User: The target is a J domain-containing protein from unclassified Frankia.

Target sequence: MTTDHNLYPVLGVDPSASGRQITRAHRTLMRRHHPDTRMPARQAAQSNHDHDAALRQVVAAYAVLRDPRRRADYEGFR

Starting binder sequence: QSESRARREAELLRYAKEFAEMFSFTKEEIEALLDFMALAIEDGDDDEIEDSLFIFRGYYDRAKRQARRLRAQ

Here is the predicted structure of the unmutated complex.
């Protein structure tokens, strides 16, 4: 991830967010981009690819921020 | 009721593992998804557990359909 220093906006959380808040945000976004519940876009097929790309970014951000060691390293290199 | 929760827990773990393998997530992403499920089971109520099942089942079903389509080409 070439833009890892902006992980908090990917999850829509404050940099002071607790681990619990990070987990809740992750669930909300997985649900938002879910194939059965994602809002239909007027550009149909490309919108599905955009949702999948967003999901990949959300999971990648969660993988860093949910782990206290990786989160601290991320914050140290910002 | 406890038996139902344990069955849902096993189901969540299976779907998450299969989803991660089909979607080619990295090792770190797989671990994060497994930890996400563990937190839902430990800290979530029955509604959060059911919500997590719905989420992972949907992603798993989509990944399976995509893999089947690519194989058919």
């Amino acid at each position: 991830m070439t833009t890892d220093h902006n992980l908090y906006p990917v999850l829509g959380v404050d940099p002071s967010a607790s681990g619990r808040q990070i987990t809740r945000a992750h669930r909300t976004l997985m649900r938002r981009h879910h194939p059965d519940t994602r809002m239909p876009a007027r550009q149909a097929a490309q919108s599905n690819h955009d949702h999948d790309a967003a999901l990949r970014q959300v999971v990648a951000a969660y993988a860093v921020l949910r782990d206290p060691r990786r989160r601290a390293d991320y914050e140290g290199f910002r | 009721q406890s038996e139902s929760r344990a069955r849902r827990e096993a189901e969540l773990l299976r779907y998450a593992k299969e989803f991660a393998e089909m979607f080619s997530f990295t090792k770190e992403e797989i671990e994060a998804l497994l930890d996400f499920m563990a937190l839902a089971i430990e800290d979530g109520d029955d509604d959060e557990i059911e919500d997590s099942l719905f989420i992972f089942r949907g992603y798993y079903d989509r990944a399976k359909r995509q893999a089947r389509r690519l194989r058919a080409q």

Reply: All structures and binding effects here are predictions from computer-generated models, not measurements.

User: Does mutating the binder with A32E and D35N help or hurt?

Reply: It is predicted to hurt badly. In helix 2, A32 rests against the target's Y62, A63 and R66, while D35 forms a salt bridge with R66. Glutamate may crowd that spot, and asparagine removes the bridge's negative charge. The candidate cannot be placed reliably, so the cause is uncertain, and the starting binder remains the parent sequence.

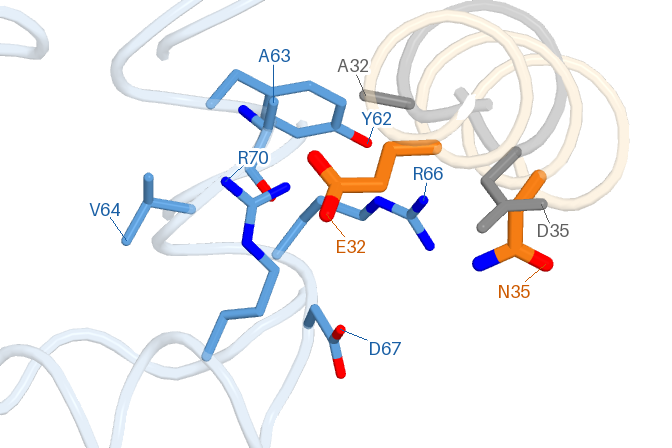
A32E and D35N overlaid on the earlier pose near target Y62, A63 and R66, with old side chains gray, new ones orange and target residues blue. Only one of the repeated predictions is pictured each time, with dashes for its possible hydrogen bonds; the discussion ignores those that don't recur across predictions.

User: Are E28G and F54W together expected to increase affinity for the target?

Reply: Yes, an increase is expected. In helix 3, W54 keeps the backbone hydrogen bond and contact that F54 makes with target H34, and also reaches D36. G28, in helix 2, gives up most of glutamate's contact with target R70. The broader ring plausibly covers the target's loop better, though neither mutation is tested alone. Both enter the parent sequence.

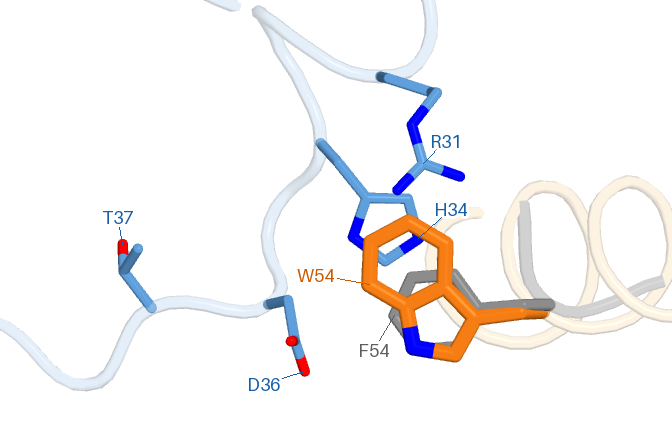
F54W beside target R31, H34, D36 and T37.

User: What happens to binding if we go with R62Y?

Reply: Predicted binding improves. In helix 3, the arginine touches target P35 and N48 and forms a salt bridge with D52. Tyrosine lies against P35, R38 and D52, hydrogen bonding to the last two. A neutral ring with a hydroxyl probably suits these oppositely charged neighbors better than a positive side chain does. R62Y is carried forward.

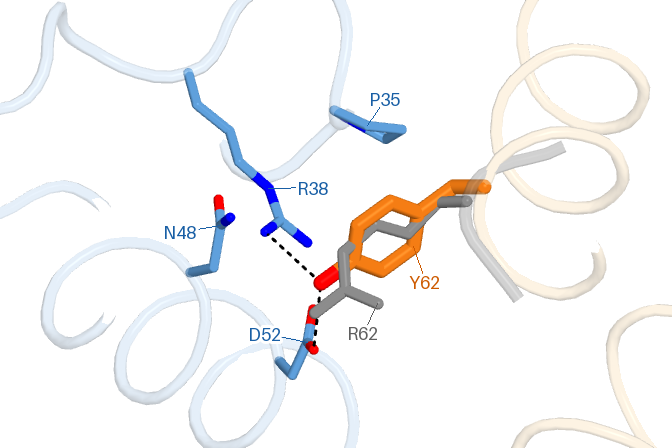
R62Y among target P35, R38, N48 and D52.

User: If D61R were the only difference from the parent sequence, would binding remain the same?

Reply: Yes, it is predicted to stay about the same. Neither residue at this helix 3 position makes lasting contact with the target, which may be why reversing the charge matters so little. The parent sequence keeps D61.

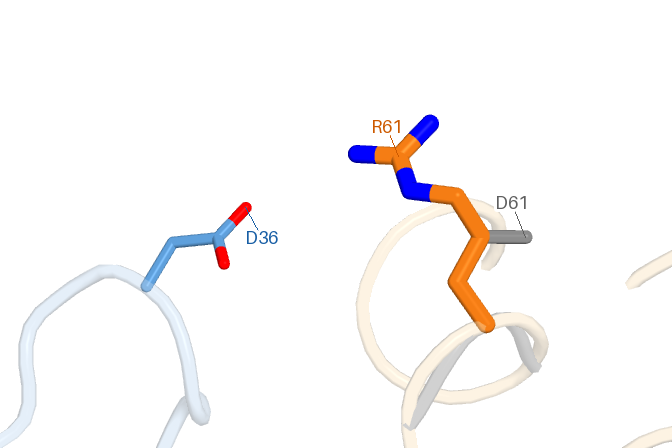
D61R shown with target D36.

User: Do L33Q and F36W help or hurt?

Reply: They hurt, according to the prediction. In helix 2, L33 touches target M30 and V59; glutamine keeps V59 and hydrogen bonds to H26, but leaves M30. W36 retains phenylalanine's contacts with target H26, R27, M30 and Y62, though not T23. A polar amide may be a poor fit beside those nonpolar residues, but the two effects cannot be separated. The pair is dropped.

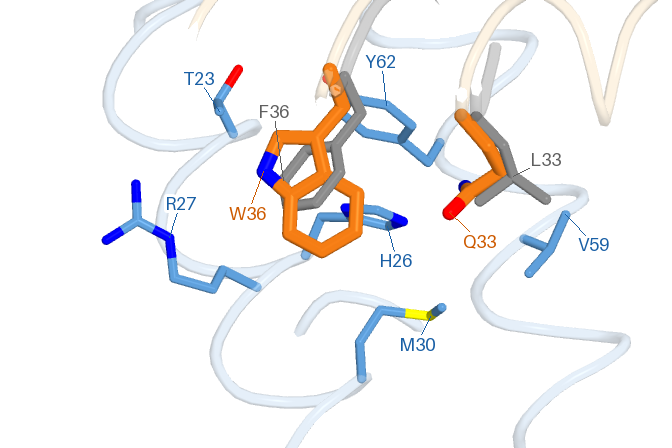
L33Q and F36W near target H26, R27, M30, V59 and Y62.

User: Is affinity expected to rise with F23Y and D51V?

Reply: No; a decrease is expected. In helix 1, Y23 still touches target L55 and hydrogen bonds to D52, where phenylalanine simply makes contact. In helix 3, valine removes D51's salt bridges to target R27 and R31. The binder's Y62 also loses its hydrogen bond to target R38. The missing charge pairs are a plausible cause, and the parent sequence stands.

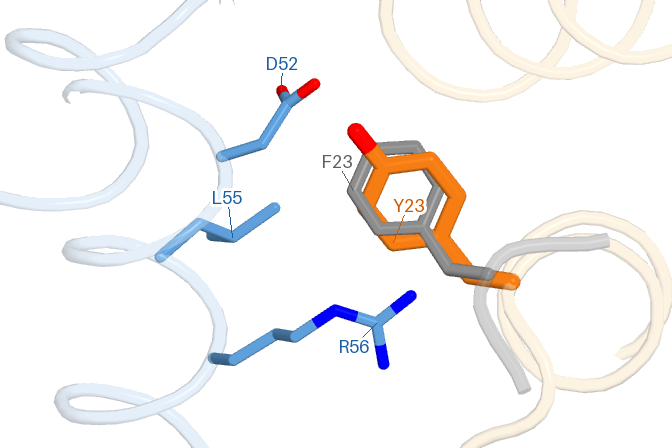
F23Y beside target D52, L55 and R56.

User: What happens if we go with F23L and F25Q?

Reply: Modelled binding gets much weaker. F23 and the loop residue F25 together cover target D52, L55, R56 and V59. Leucine makes no lasting contact and glutamine only grazes the patch, while the binder's F19 and E29 lose their contacts nearby. Removing both rings seems to loosen this whole side of the interface. Neither mutation is kept.

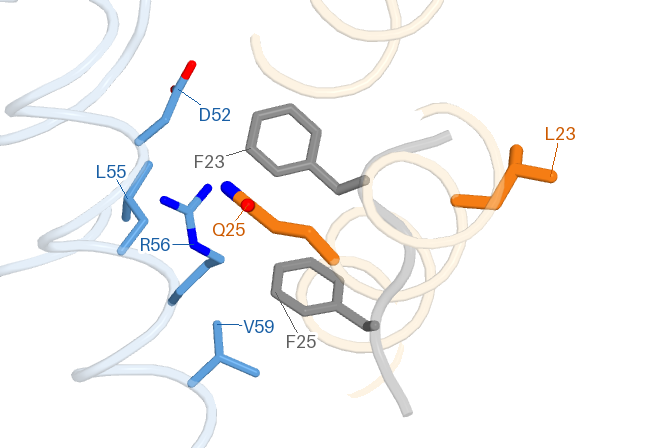
F23L and F25Q facing target D52, L55, R56 and V59.

User: With only E31Y and L33F changed, would binding remain the same?

Reply: No, it is predicted to fall sharply. In helix 2, E31 only brushes target R66 and R70, whereas L33 sits against M30 and V59. Phenylalanine may be too bulky in leucine's place, but there is no dependable model of this complex to show it. The parent sequence is unchanged.

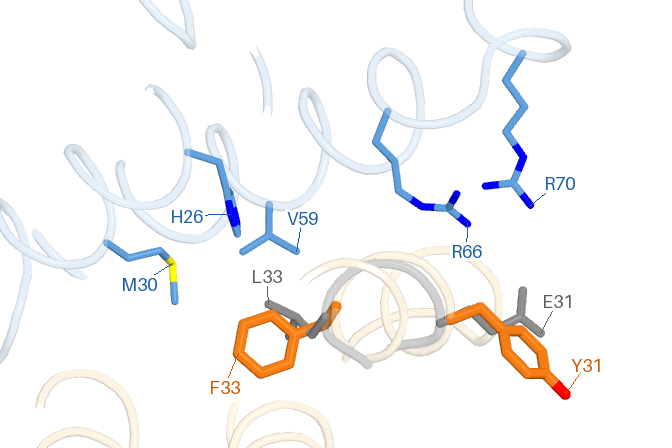
E31Y and L33F with target H26, M30, V59, R66 and R70.

User: Do G28L and E48G help or hurt?

Reply: Neither, in the prediction. L28 settles against target A63 and R70, which glycine hardly reaches, while G48 in helix 3 gives up a salt bridge with R27. A gain may offset a loss, or both may be minor. The parent sequence keeps G28 and E48.

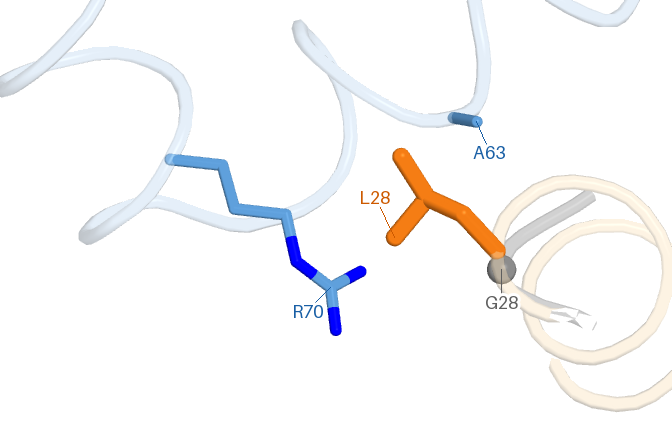
G28L beside target A63 and R70.

User: Is E29Y expected to increase affinity?

Reply: No; it is expected to lower it. E29, in helix 2, lies against target V59 and A60, but tyrosine touches M30 instead. The binder's F19, F23 and A32 lose contacts while D35 and L39 gain others, suggesting that the ring pushes the binder into a less favorable position. E29 stays.

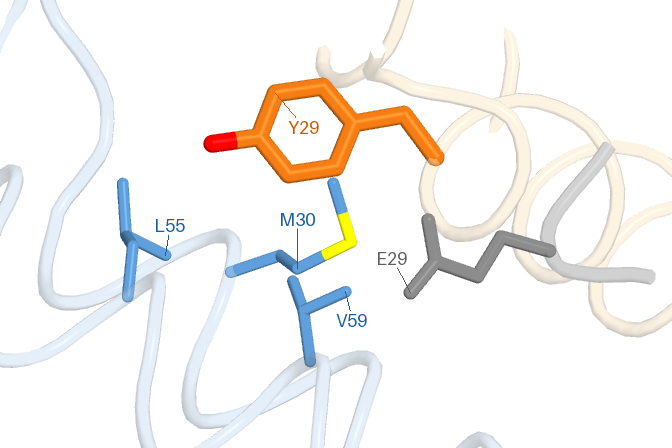
E29Y near target M30, L55 and V59, with the old binder overlaid on the new pose.

User: What does L39Q do to binding?

Reply: Nothing really; predicted binding is roughly unchanged. L39, in helix 2, only skims target T23 and Y62. Glutamine adds a hydrogen bond to T23, but at the rim of an interface such a bond may be little better than one to water. The parent sequence retains L39.

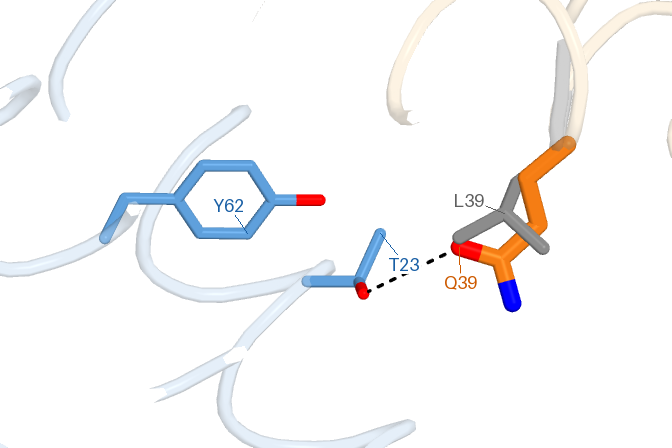
L39Q beside target T23 and Y62.

User: If F36Y and Y62F were the only differences, would binding hold steady?

Reply: No, a large decrease is predicted. Binder position 36 gains a hydroxyl amid target T23, H26, R27, M30 and Y62, where it may not fit. Binder position 62 loses the hydroxyl available for hydrogen bonds to R38 and D52. Either could be costly, but the candidate's placement is too uncertain to tell, and it is set aside.

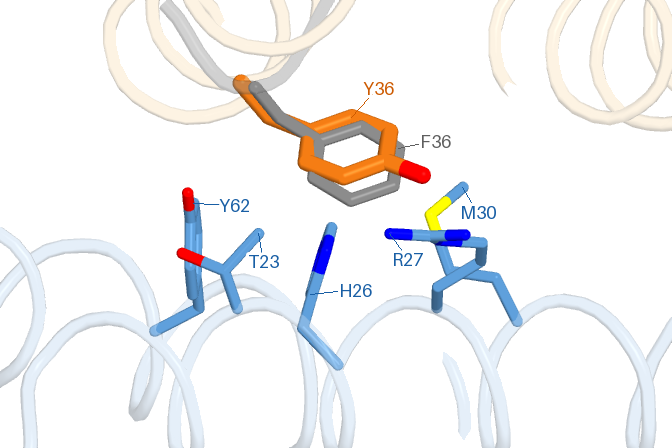
F36Y among target T23, H26, R27, M30 and Y62.

User: Do F56V and Y59H help or hurt?

Reply: They are predicted to hurt a great deal. Both shrink helix 3 side chains. F56 touches target M30, and valine falls short. Y59 hydrogen bonds to the backbone of target M30, H33 and H34; histidine keeps only the M30 bond and stops nestling against that residue. The binder's I55 also loses its backbone bond to H34. The longer side chains appear to anchor this region, and both stay.

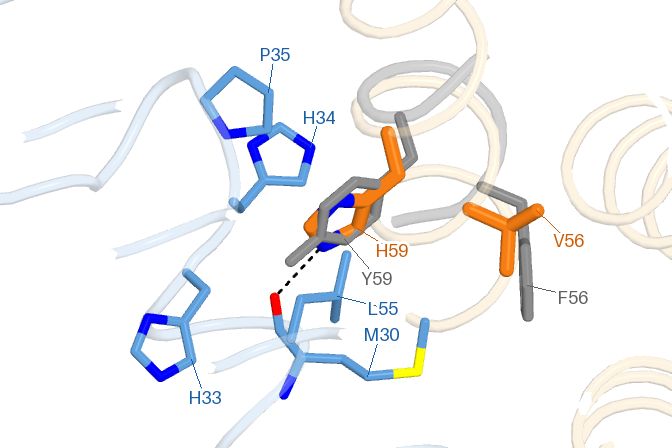
F56V and Y59H near target M30, H33, H34, P35 and L55.

User: Is F36I expected to raise affinity?

Reply: No; a large drop is expected. F36 spans target T23, H26, R27, M30 and Y62, while isoleucine reaches only H26. Both are hydrophobic, so this site probably needs the breadth of a flat ring rather than a short, branched chain. The mutation is discarded.

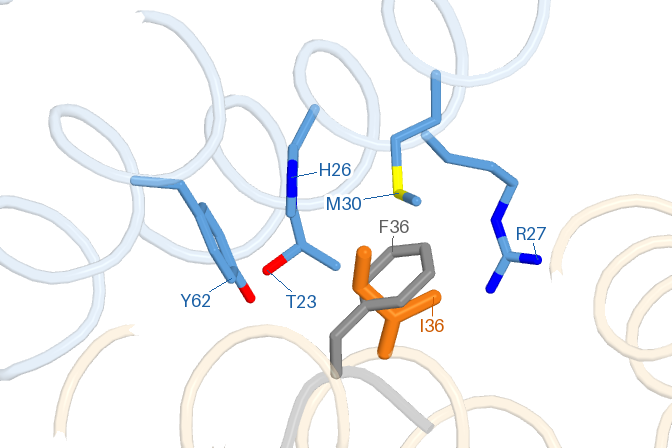
F36I among target T23, H26, R27, M30 and Y62.

User: What happens if we go with E31W and F36W?

Reply: Binding improves in the model. W31 has no lasting target contact, where glutamate brushes R66 and R70. W36 touches target H26, R27, M30 and Y62, letting go of T23. The larger ring may fill the site better, but the contacts alone don't explain the gain. Since F36W also appears in the weaker candidate with L33Q, its company evidently matters. Both tryptophans join the parent sequence.

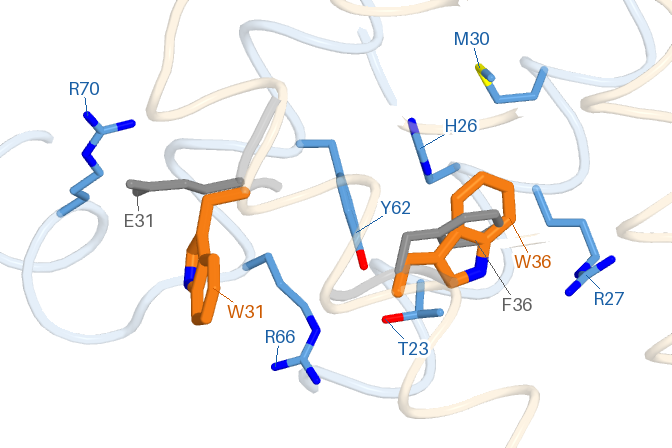
E31W and F36W with target H26, R27, M30, Y62, R66 and R70.

User: Would binding remain the same with only W36F and Q66L changed?

Reply: No, it is predicted to decrease greatly. F36 regains target T23 but loses M30, and the binder's A32, L33 and E48 recover contacts. Binder position 66, in helix 3, only grazes target D52 with either residue. This is consistent with a preference for tryptophan at 36, although Q66L could contribute and the contacts don't account for so large a drop. W36 and Q66 remain.

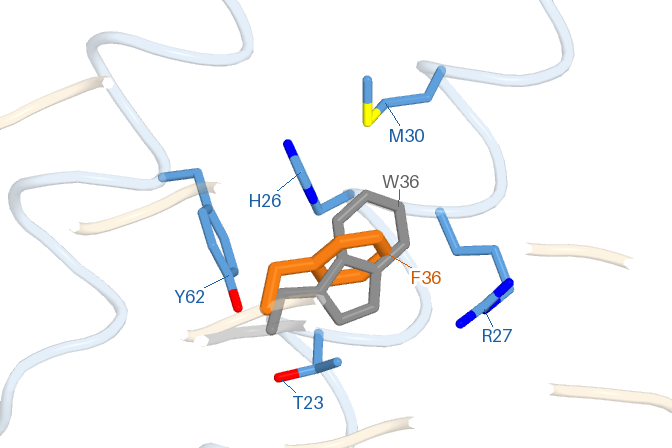
W36F among target T23, H26, R27, M30 and Y62.

User: Does F23A help or hurt?

Reply: Neither; the prediction is about the same. Alanine loses the ring's contacts with target D52, L55 and R56 but keeps the backbone hydrogen bond to R56. The ring thus seems dispensable here, which casts suspicion on D51V and F25Q in the earlier pairs without proving them responsible. The parent sequence keeps F23.

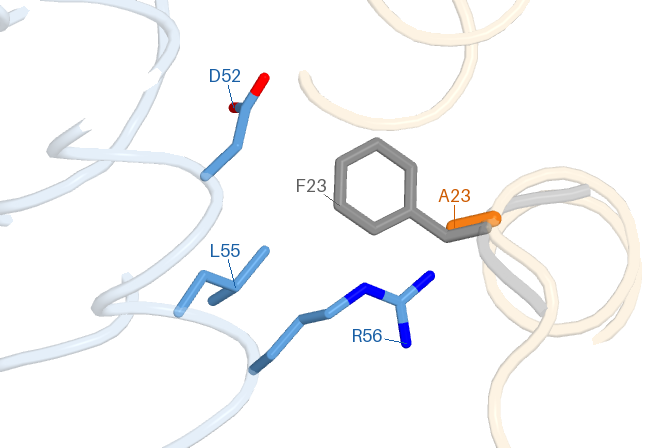
F23A beside target D52, L55 and R56.

User: Are L33Q and L39D expected to increase affinity?

Reply: No; a large decrease is expected. Q33 trades leucine's contact with target V59 for a hydrogen bond to H26, and D39 forms a salt bridge with R66, which leucine scarcely reaches. Meanwhile the binder's S52 and W54 lose hydrogen bonds to target R27 and H34, and F56 leaves M30. The new polar contacts apparently fail to make up for these losses, so neither mutation is adopted.

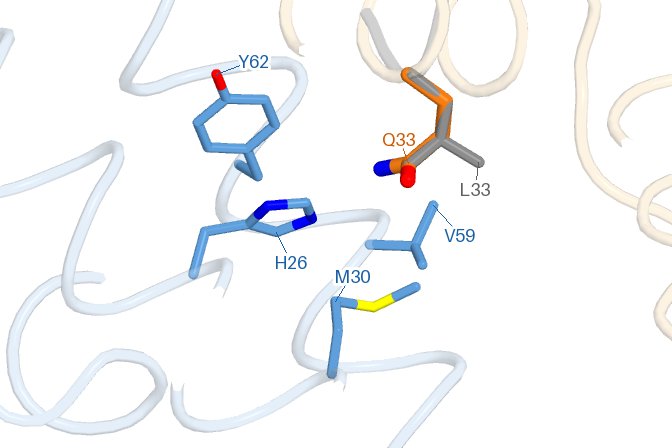
L33Q near target H26, M30, V59 and Y62.

User: Which sequence comes out best overall?

Reply: The one carrying E28G, E31W, F36W, F54W and R62Y. Its interface is modelled with confidence, and it is predicted to bind far better than the starting binder.

Final binder sequence: QSESRARREAELLRYAKEFAEMFSFTKGEIWALLDWMALAIEDGDDDEIEDSLWIFRGYYDYAKRQARRLRAQ

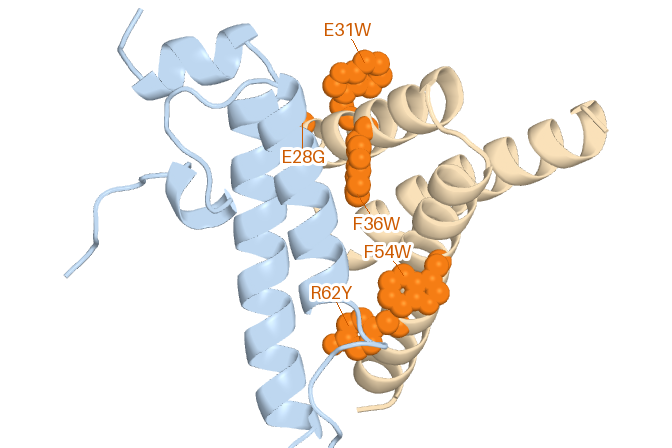
The whole final complex, with the target pale blue, the binder pale orange and side chains that differ from the start as orange spheres.

User: What does this target want from a binder?

Reply: The predictions favor a broad aromatic ring at binder position 36, against target H26, R27, M30 and Y62, with tryptophan in the best design. Along target M30 to R38, they favor W54, I55, F56 and Y59, plus a tyrosine at 62 that hydrogen bonds to R38 and D52. Binder F25 and L33 supply nonpolar contact with target V59, A32 fits against Y62 and A63, and acidic D35 and D51 pair with target arginines. Much of this rests on paired mutations, so individual contributions are uncertain.

Binder positions 23, 28, 39, 48 and 61 tolerate at least some changes. The clearest things to avoid are isoleucine at 36 and tyrosine at 29. Predicted binding also suffers in candidates with glutamine or phenylalanine at 33, with glutamine at 25, with smaller residues at 56 and 59, or without the negative charge at 35 or 51.